User: The target is a type IV pilin protein from an unclassified Acinetobacter: MKKSQLRAAQNDLVALSLVFENYYQRNLSYPNVDYADTNALIASTAFPQWSPSKKEIFEFSSAKVNAGKGYELLATAKSSSNLNGCILKITNTNTRTATTSCEGKTSW

The starting antibody Fv is: VH: QVQLQQSGPGLVKPSQTLSLTCGISGDSITANYVYWNWLRQSPSRGLEWLGRTYYSGSWSNDYAVSMKSRITINPDTSRNQFSLQLNSVTPEDTAVYYCARQGVIDPIDGKIALDVWGRGTLVTVSS VL: QSVLTQPPSASGTPGQRVTISCSGSSSDPRYADLNWYQQVPGKPPKLLIYYDDKRASGVSDRFSGSKSGTSASLAISGLQSEDEADYYCEAYELYLIRLVFGGGTKLTVL

A model of the two together, with the target as the first chain:
């Protein structure tokens, strides 16, 4: 159960990173705004094709880096989940980190 | 125009359960891209976020870590309302409780904020 | 405990410009959006500024927001008596799923 939830969130983050790369191709910048949570990301007209596979386990967010020259994307496990404290991250340089609550892994 | 109507008892005894309800008019509790929040405000703690519920194919909740052992937020789609239950209350739970809608402010950038608030319900926890 | 620090009070006279600061902890400044709320006595908070510097619908252009690093400001120009209220900053904490509020600033119009 935990491994499949982690893989789903990792796949959702990779899919989101590709949507951010597509945004860059169109705009010559990544979004120069933060997207605080999953609804912010889904509601944005900038990313019409992305949605997470399961919202009840992970909350998704993005942070701008260097005024739109980079990004960090996060999948944060909800406090009610059995993965509480798990944060998965991917960056525009394809750095992929995890907190120890993601079953003891520090990268993915 | 979205409005939130709060109801519930204003006095609760220590160790009991605080229970409040927030009715929604002008929007659906299953509205896309909307979170339904509970917050509270007291002189000693200021404004404090407690948790939220939302629908996206299924119901999900987010609770403040400090509250997660005691709090439950339940949606009721048939009545278009959501509730707060806070177990094992103490006098430190005395506060004005607010429900609030967290909705999309700017759909181009997907900006979301607490844009509609209930009037508040003073709940006193006292013997 | 608040991780966002505001001065407890501020004051000005009608027509003046007043600023209210909101600063985060130096140890953990990972906040996505910074919003500002006005709370008139006896009423619930009302959204003024979202995403650092964007005005909510119907909010006067006398209100403006800015953010630099871990510090943010709400500015009120052309101060009016109806601006007397409590003002709260709020941020979403990216590494935790929670909203965090400043302690609030009571603005008095002299």
């Amino acid at each position: 159960m935990k491994k499949s939830q982690l893989r789903a969130a990792q796949n959702d983050l990779v899919a989101l990173s590709l949507v951010f790369e597509n945004y860059y191709q169109r705009n010559l910048s990544y979004p120069n705004v933060d997207y605080a949570d999953t609804n912010a990301l889904i509601a944005s007209t900038a990313f019409p094709q992305w949605s997470p596979s399961k919202k009840e386990i992970f909350e998704f967010s993005s942070a701008k880096v260097n005024a739109g020259k980079g990004y960090e994307l996060l999948a944060t496990a909800k406090s009610s989940s059995n993965l509480n404290g798990c944060i998965l991250k991917i960056t525009n340089t394809n750095t992929r980190t995890a907190t120890t609550s993601c079953e003891g892994k520090t990268s993915w | 125009q979205v409005q939130l109507q709060q109801s519930g008892p204003g006095l609760v005894k220590p160790s009991q359960t605080l229970s409040l309800t927030c009715g929604i008019s002008g929007d659906s509790i299953t509205a896309n891209y909307v979170y339904w929040n509970w917050l509270r405000q007291s002189p000693s703690r200021g404004l404090e976020w407690l948790g939220r519920t939302y629908y996206s194919g299924s119901w999900s909740n987010d609770y403040a870590v400090s509250m997660k052992s005691r709090i439950t937020i339940n949606p009721d789609t048939s009545r278009n309302q959501f509730s707060l239950q806070l177990n094992s209350v103490t006098p430190e739970d005395t506060a004005v409780y607010y429900c609030a809608r967290q909705g999309v402010i700017d759909p181009i950038d997907g900006k979301i904020a607490l844009d509609v608030w209930g009037r508040g319900t003073l709940v006193t926890v006292s013997s | 405990q608040s991780v966002l620090t505001q001065p407890p009070s501020a004051s000005g006279t009608p027509g003046q410009r007043v600023t209210i600061s909101c600063s985060g902890s130096s140890s953990d400044p990972r906040y996505a959006d910074l919003n500002w709320y006005q709370q008139v006595p006896g009423k619930p908070p009302k959204l003024l500024i979202y995403y650092d510097d964007k005005r909510a619908s119907g909010v006067s252009d006398r209100f403006s927001g800015s953010k630099s690093g871990t510090s943010a400001s709400l500015a009120i120009s052309g101060l009016q008596s109806e601006d007397e209220a409590d003002y709260y900053c709020e941020a979403y904490e990216l590494y935790l799923i929670r909203l965090v509020f400043g302690g609030g600033t009571k603005l008095t119009v002299l």

How does it sit?

Reply: Every structure and binding outcome here is computed, not measured. Numbering runs sequentially along each chain.

Heavy-chain Tyr35 and Arg52 meet the target's acidic pair, Asp37 and Glu59. The third heavy-chain loop reaches target Val33 and Thr45, while the light chain rests against target Ala36, Leu74 and Ile87.

User: The first step is heavy-chain R52L, Q102R and P107T. Arg52 salt-bridges the acidic pair, Gln102 grazes target Asp37, and Pro107 shares a backbone hydrogen bond with target Thr45. What happens?

Reply: The set is expected to hurt, so the start remains the current lead. No reliable pose emerges. Losing the salt bridges is a plausible cause, but no replacement is isolated.

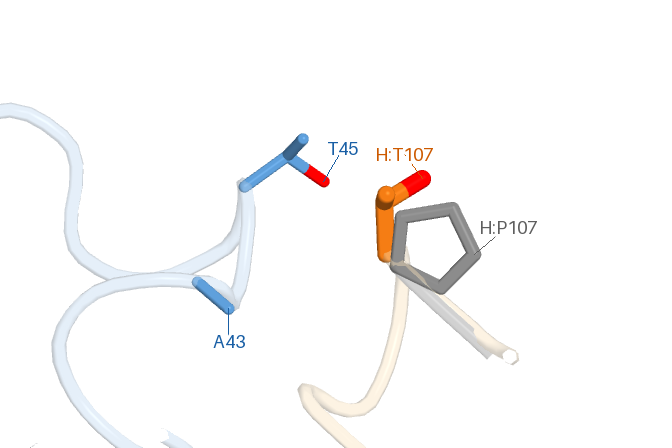
Heavy-chain P107T near target Ala43 and Thr45, with the old side chain gray, the new orange and target residues blue. These views use one predicted model apiece and draw its polar contacts as dashes; a bond that most other predictions lack is treated as absent in the text.

User: What about heavy-chain K111Y with light-chain Y92F? Lys111 touches target Val33 and bonds to Asp34's backbone; Tyr92 rests on target Ala36.

Reply: Little change is expected, and neither is kept. Phe92 still meets Ala36, but Tyr111 finds no lasting partner, and heavy-chain Val104 leaves target Ala43. The Tyr92 hydroxyl may be dispensable.

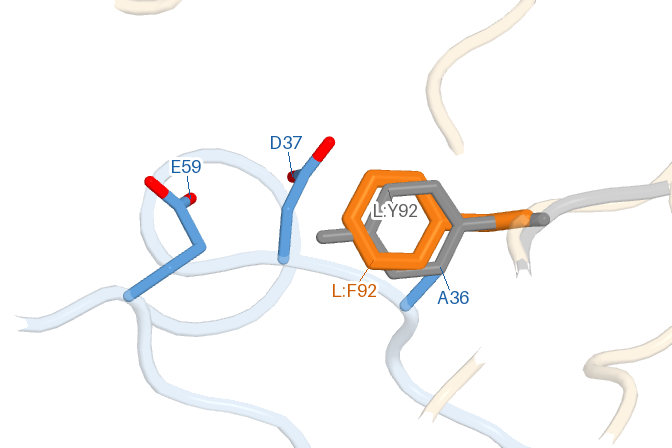
Light-chain Y92F near target Ala36, Asp37 and Glu59.

User: And heavy-chain Y35R? Tyr35 hydrogen-bonds to the acidic pair and target Asn39's backbone.

Reply: Predicted binding stays about level, so tyrosine remains. Arg35 salt-bridges target Asp37 and touches Asn39, while heavy-chain Arg52 loses its bridge to Glu59. Gains and losses probably cancel.

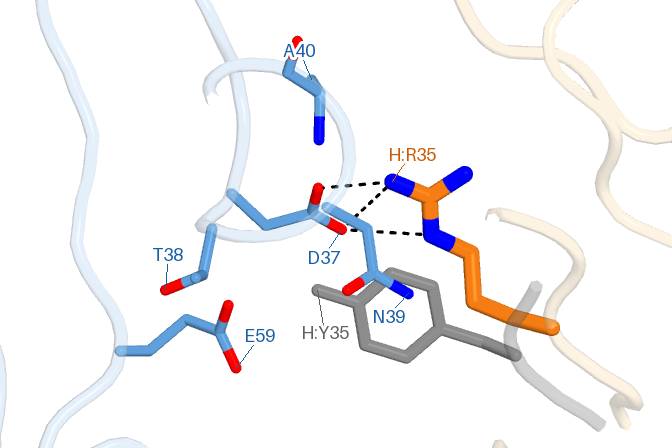
Heavy-chain Y35R near target Asp37, Asn39 and Glu59.

User: Light-chain Ala32 lies against target Asp34 and Ala36. What does A32N do?

Reply: It is expected to hurt and is dropped. The pose is uncertain, so contacts cannot explain why; a polar amide may suit this spot poorly.

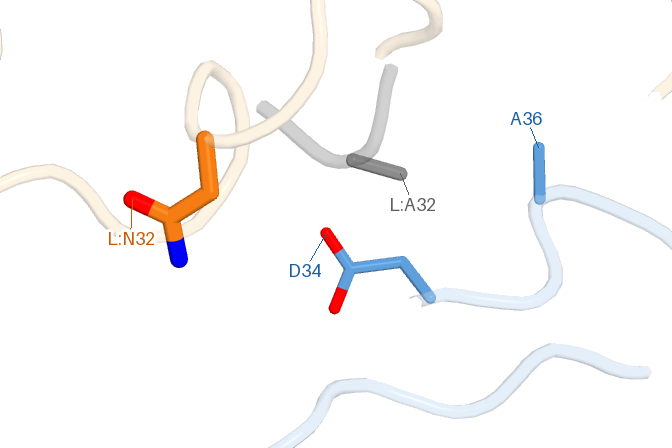
Light-chain A32N, laid onto the earlier design's pose, near target Asp34 and Ala36.

User: Suppose heavy-chain S56T and K111Y join light-chain D33H. Ser56 bonds to target Lys55, Lys111 meets target Val33 and Asp34, and Asp33 sits near that like-charged Asp34.

Reply: Together they are expected to hurt, and the start stands. Removing a repulsion sounds useful, but without a dependable pose or separate replacements, the cause stays open.

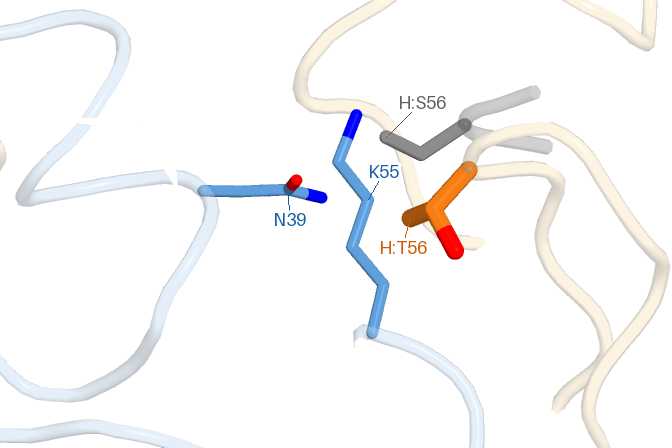
Heavy-chain S56T near target Asn39 and Lys55.

User: How about heavy-chain Y35F, at the tyrosine that bonds to the acidic pair?

Reply: This one is expected to hurt badly and is discarded. No trustworthy pose results. Since arginine is tolerated and phenylalanine lacks only tyrosine's hydroxyl, the position probably needs a hydrogen-bond donor that reaches the acids.

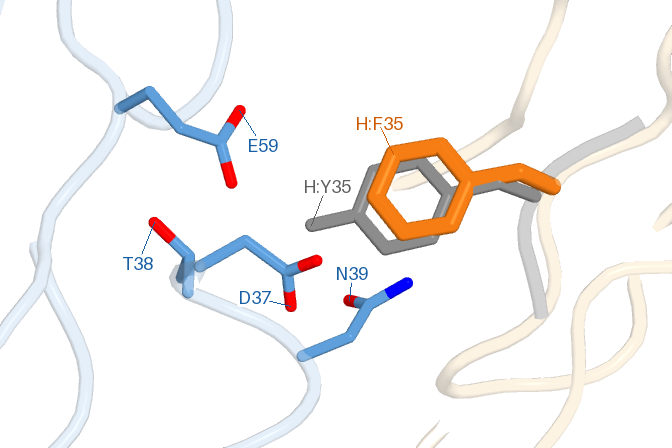
Heavy-chain Y35F near target Asp37, Asn39 and Glu59.

User: Heavy-chain Tyr33 covers target Asn39, Ile42 and Ala43. What comes of Y33M?

Reply: Methionine is expected to hurt, so Tyr33 stays. The new contacts are unclear, but a flexible chain may cover this helix less well than a broad ring.

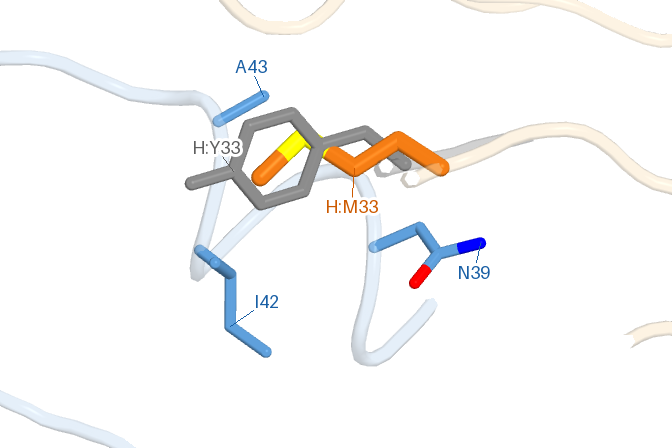
Heavy-chain Y33M near target Asn39, Ile42 and Ala43.

User: The next step pairs heavy-chain D109N with light-chain Y92K. Asp109 skims target Val33, Tyr35 and Ser44; Tyr92 contacts target Ala36.

Reply: The pair is expected to help and gives the current lead. Asn109 only brushes the target, and Lys92 still touches Ala36, so contacts explain little. Both replacements make the binder more positive, which may suit this acidic surface.

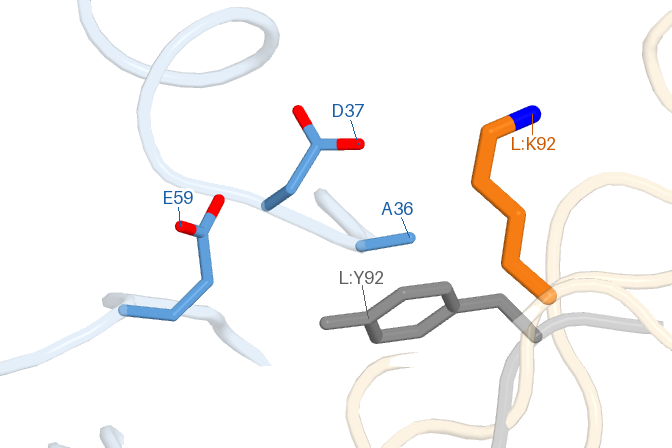
Light-chain Y92K near target Ala36, Asp37 and Glu59.

User: Light-chain Tyr95 now leans on target Leu74. How does Y95R fare?

Reply: Arginine is expected to help and is carried forward. It lies against target Ile87 instead. Added positive charge might contribute, though no salt bridge appears.

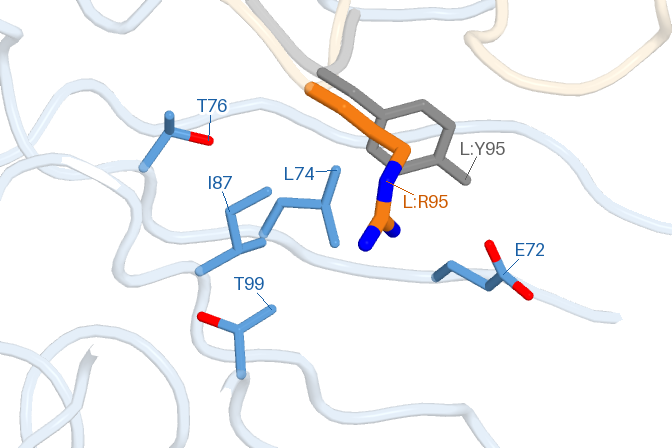
Light-chain Y95R near target Glu72, Leu74 and Ile87.

User: What if light-chain Lys92, touching target Ala36, reverts through K92Y?

Reply: That is expected to hurt severely, so lysine stays. Tyrosine also touches Ala36, but heavy-chain Tyr35 loses its bond to target Glu59, and heavy-chain Tyr63 its bond to target Ser79. Lys92 itself matters in this background, perhaps by complementing the nearby acidic pair.

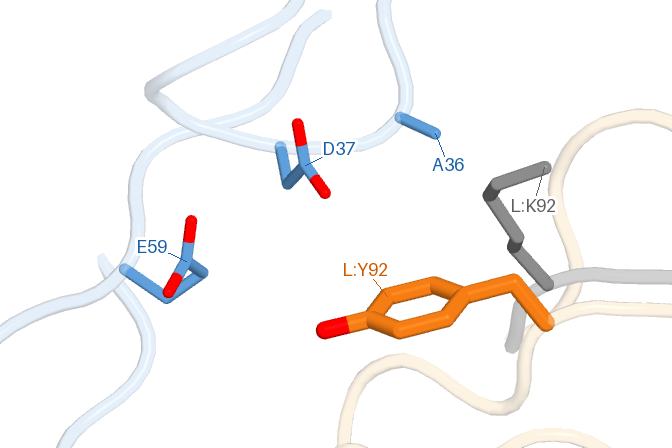
Light-chain K92Y near target Ala36, Asp37 and Glu59.

User: Consider heavy-chain Y35W and I108W. Tyr35 engages target Asp37, Asn39 and Glu59, while Ile108 hardly reaches target Ser44 and Thr45.

Reply: They are expected to hurt greatly, leaving the current lead unchanged. Trp108 gains packing against target Tyr23, Thr45 and Ala46, plus backbone hydrogen bonds. However, Trp35 keeps only Asn39, and heavy-chain Arg52 and Tyr54 lose their bonds to Glu59. Those polar losses may outweigh the gains, though neither replacement can be blamed alone.

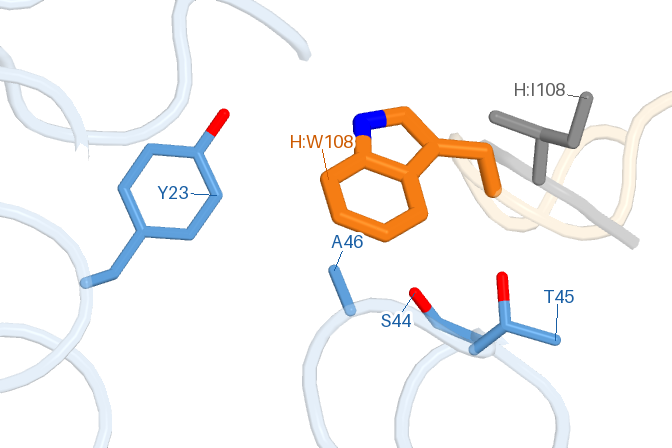
Heavy-chain I108W near target Tyr23, Ser44, Thr45 and Ala46.

User: Heavy-chain Lys111 bonds to target Asp34's backbone. What follows from K111F?

Reply: It is expected to help and joins the current lead. Phe111 settles against target Val33 and Tyr35, and heavy-chain Ile108 and Asn109 gain backbone bonds, though some other contacts lapse. A nonpolar ring probably suits this patch. Tyrosine does not settle here in earlier steps, perhaps because of its hydroxyl or the different accompanying residues.

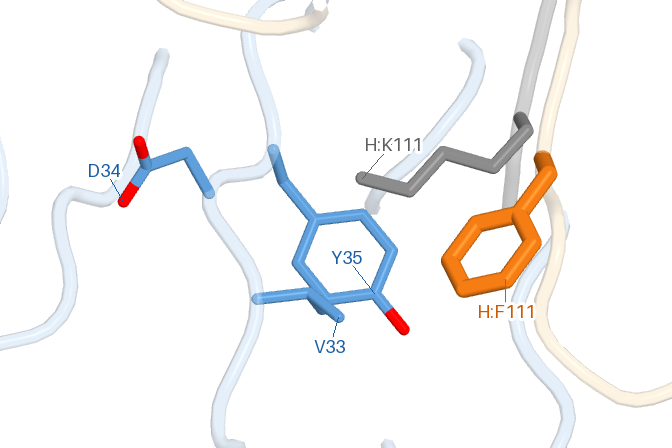
Heavy-chain K111F near target Val33, Asp34 and Tyr35.

User: And heavy-chain Y54H with light-chain A32M and R95Y? Tyr54 bonds to target Lys78 and Lys55's backbone, Ala32 touches target Asp34, and Arg95 meets target Ile87.

Reply: The combination is expected to help, and all three are kept. His54 retains Lys78, Met32 spans target Asp34, Ala36 and Ala63, and Tyr95 covers target Leu74 and Ile87. Broader packing may be responsible, but this does not show that Tyr95 alone beats arginine.

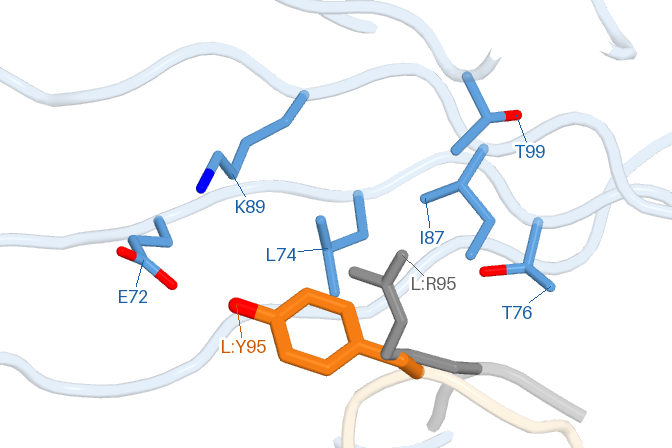
Light-chain R95Y near target Leu74 and Ile87.

User: Heavy-chain Arg52 still bridges the acidic pair. What does R52N bring?

Reply: The replacement is expected to hurt and is not adopted. Asn52 has no stable target contact, and neighboring contacts shift. It is probably too short to reach the acids, and it lacks the complementary charge.

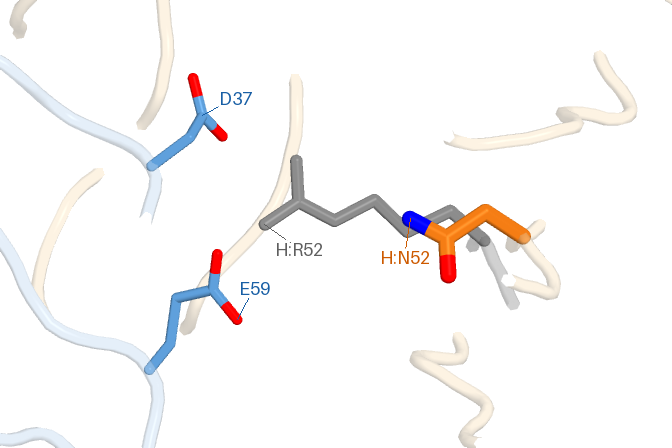
Heavy-chain R52N near target Asp37 and Glu59.

User: Which design comes out best?

Reply: The one carrying heavy-chain Y54H, D109N and K111F with light-chain A32M and Y92K is predicted to bind far better than the start: VH: QVQLQQSGPGLVKPSQTLSLTCGISGDSITANYVYWNWLRQSPSRGLEWLGRTHYSGSWSNDYAVSMKSRITINPDTSRNQFSLQLNSVTPEDTAVYYCARQGVIDPINGFIALDVWGRGTLVTVSS VL: QSVLTQPPSASGTPGQRVTISCSGSSSDPRYMDLNWYQQVPGKPPKLLIYYDDKRASGVSDRFSGSKSGTSASLAISGLQSEDEADYYCEAKELYLIRLVFGGGTKLTVL

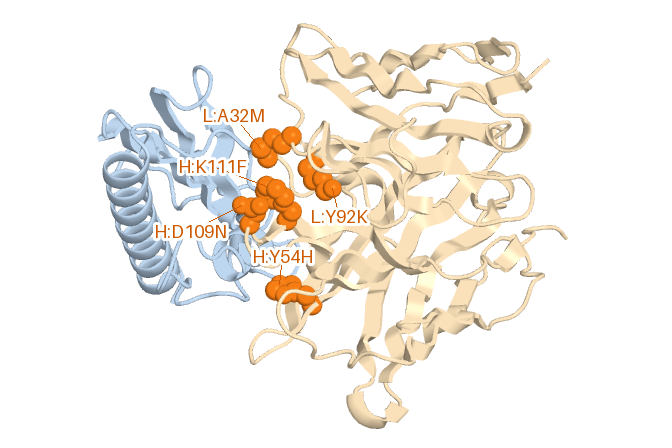
The final complex, with the target pale blue, the binder pale orange and side chains that differ from the start as orange spheres.

User: What does this target want from a binder?

Reply: The predictions favor hydrogen-bond donors and positive charge around target Asp37 and Glu59, supplied by heavy-chain Tyr35 and Arg52 and light-chain Lys92. They also favor aromatic packing by heavy-chain Tyr33 on the helix and heavy-chain Phe111 against target Val33 and Tyr35. Light-chain Met32 and heavy-chain His54 have support only in combination, while light-chain position 95 accommodates arginine or tyrosine.

They disfavor removing heavy-chain Tyr35's hydroxyl, neutralizing heavy-chain Arg52, placing asparagine at light-chain position 32, and adding bulk at the expense of bonds to the acidic pair.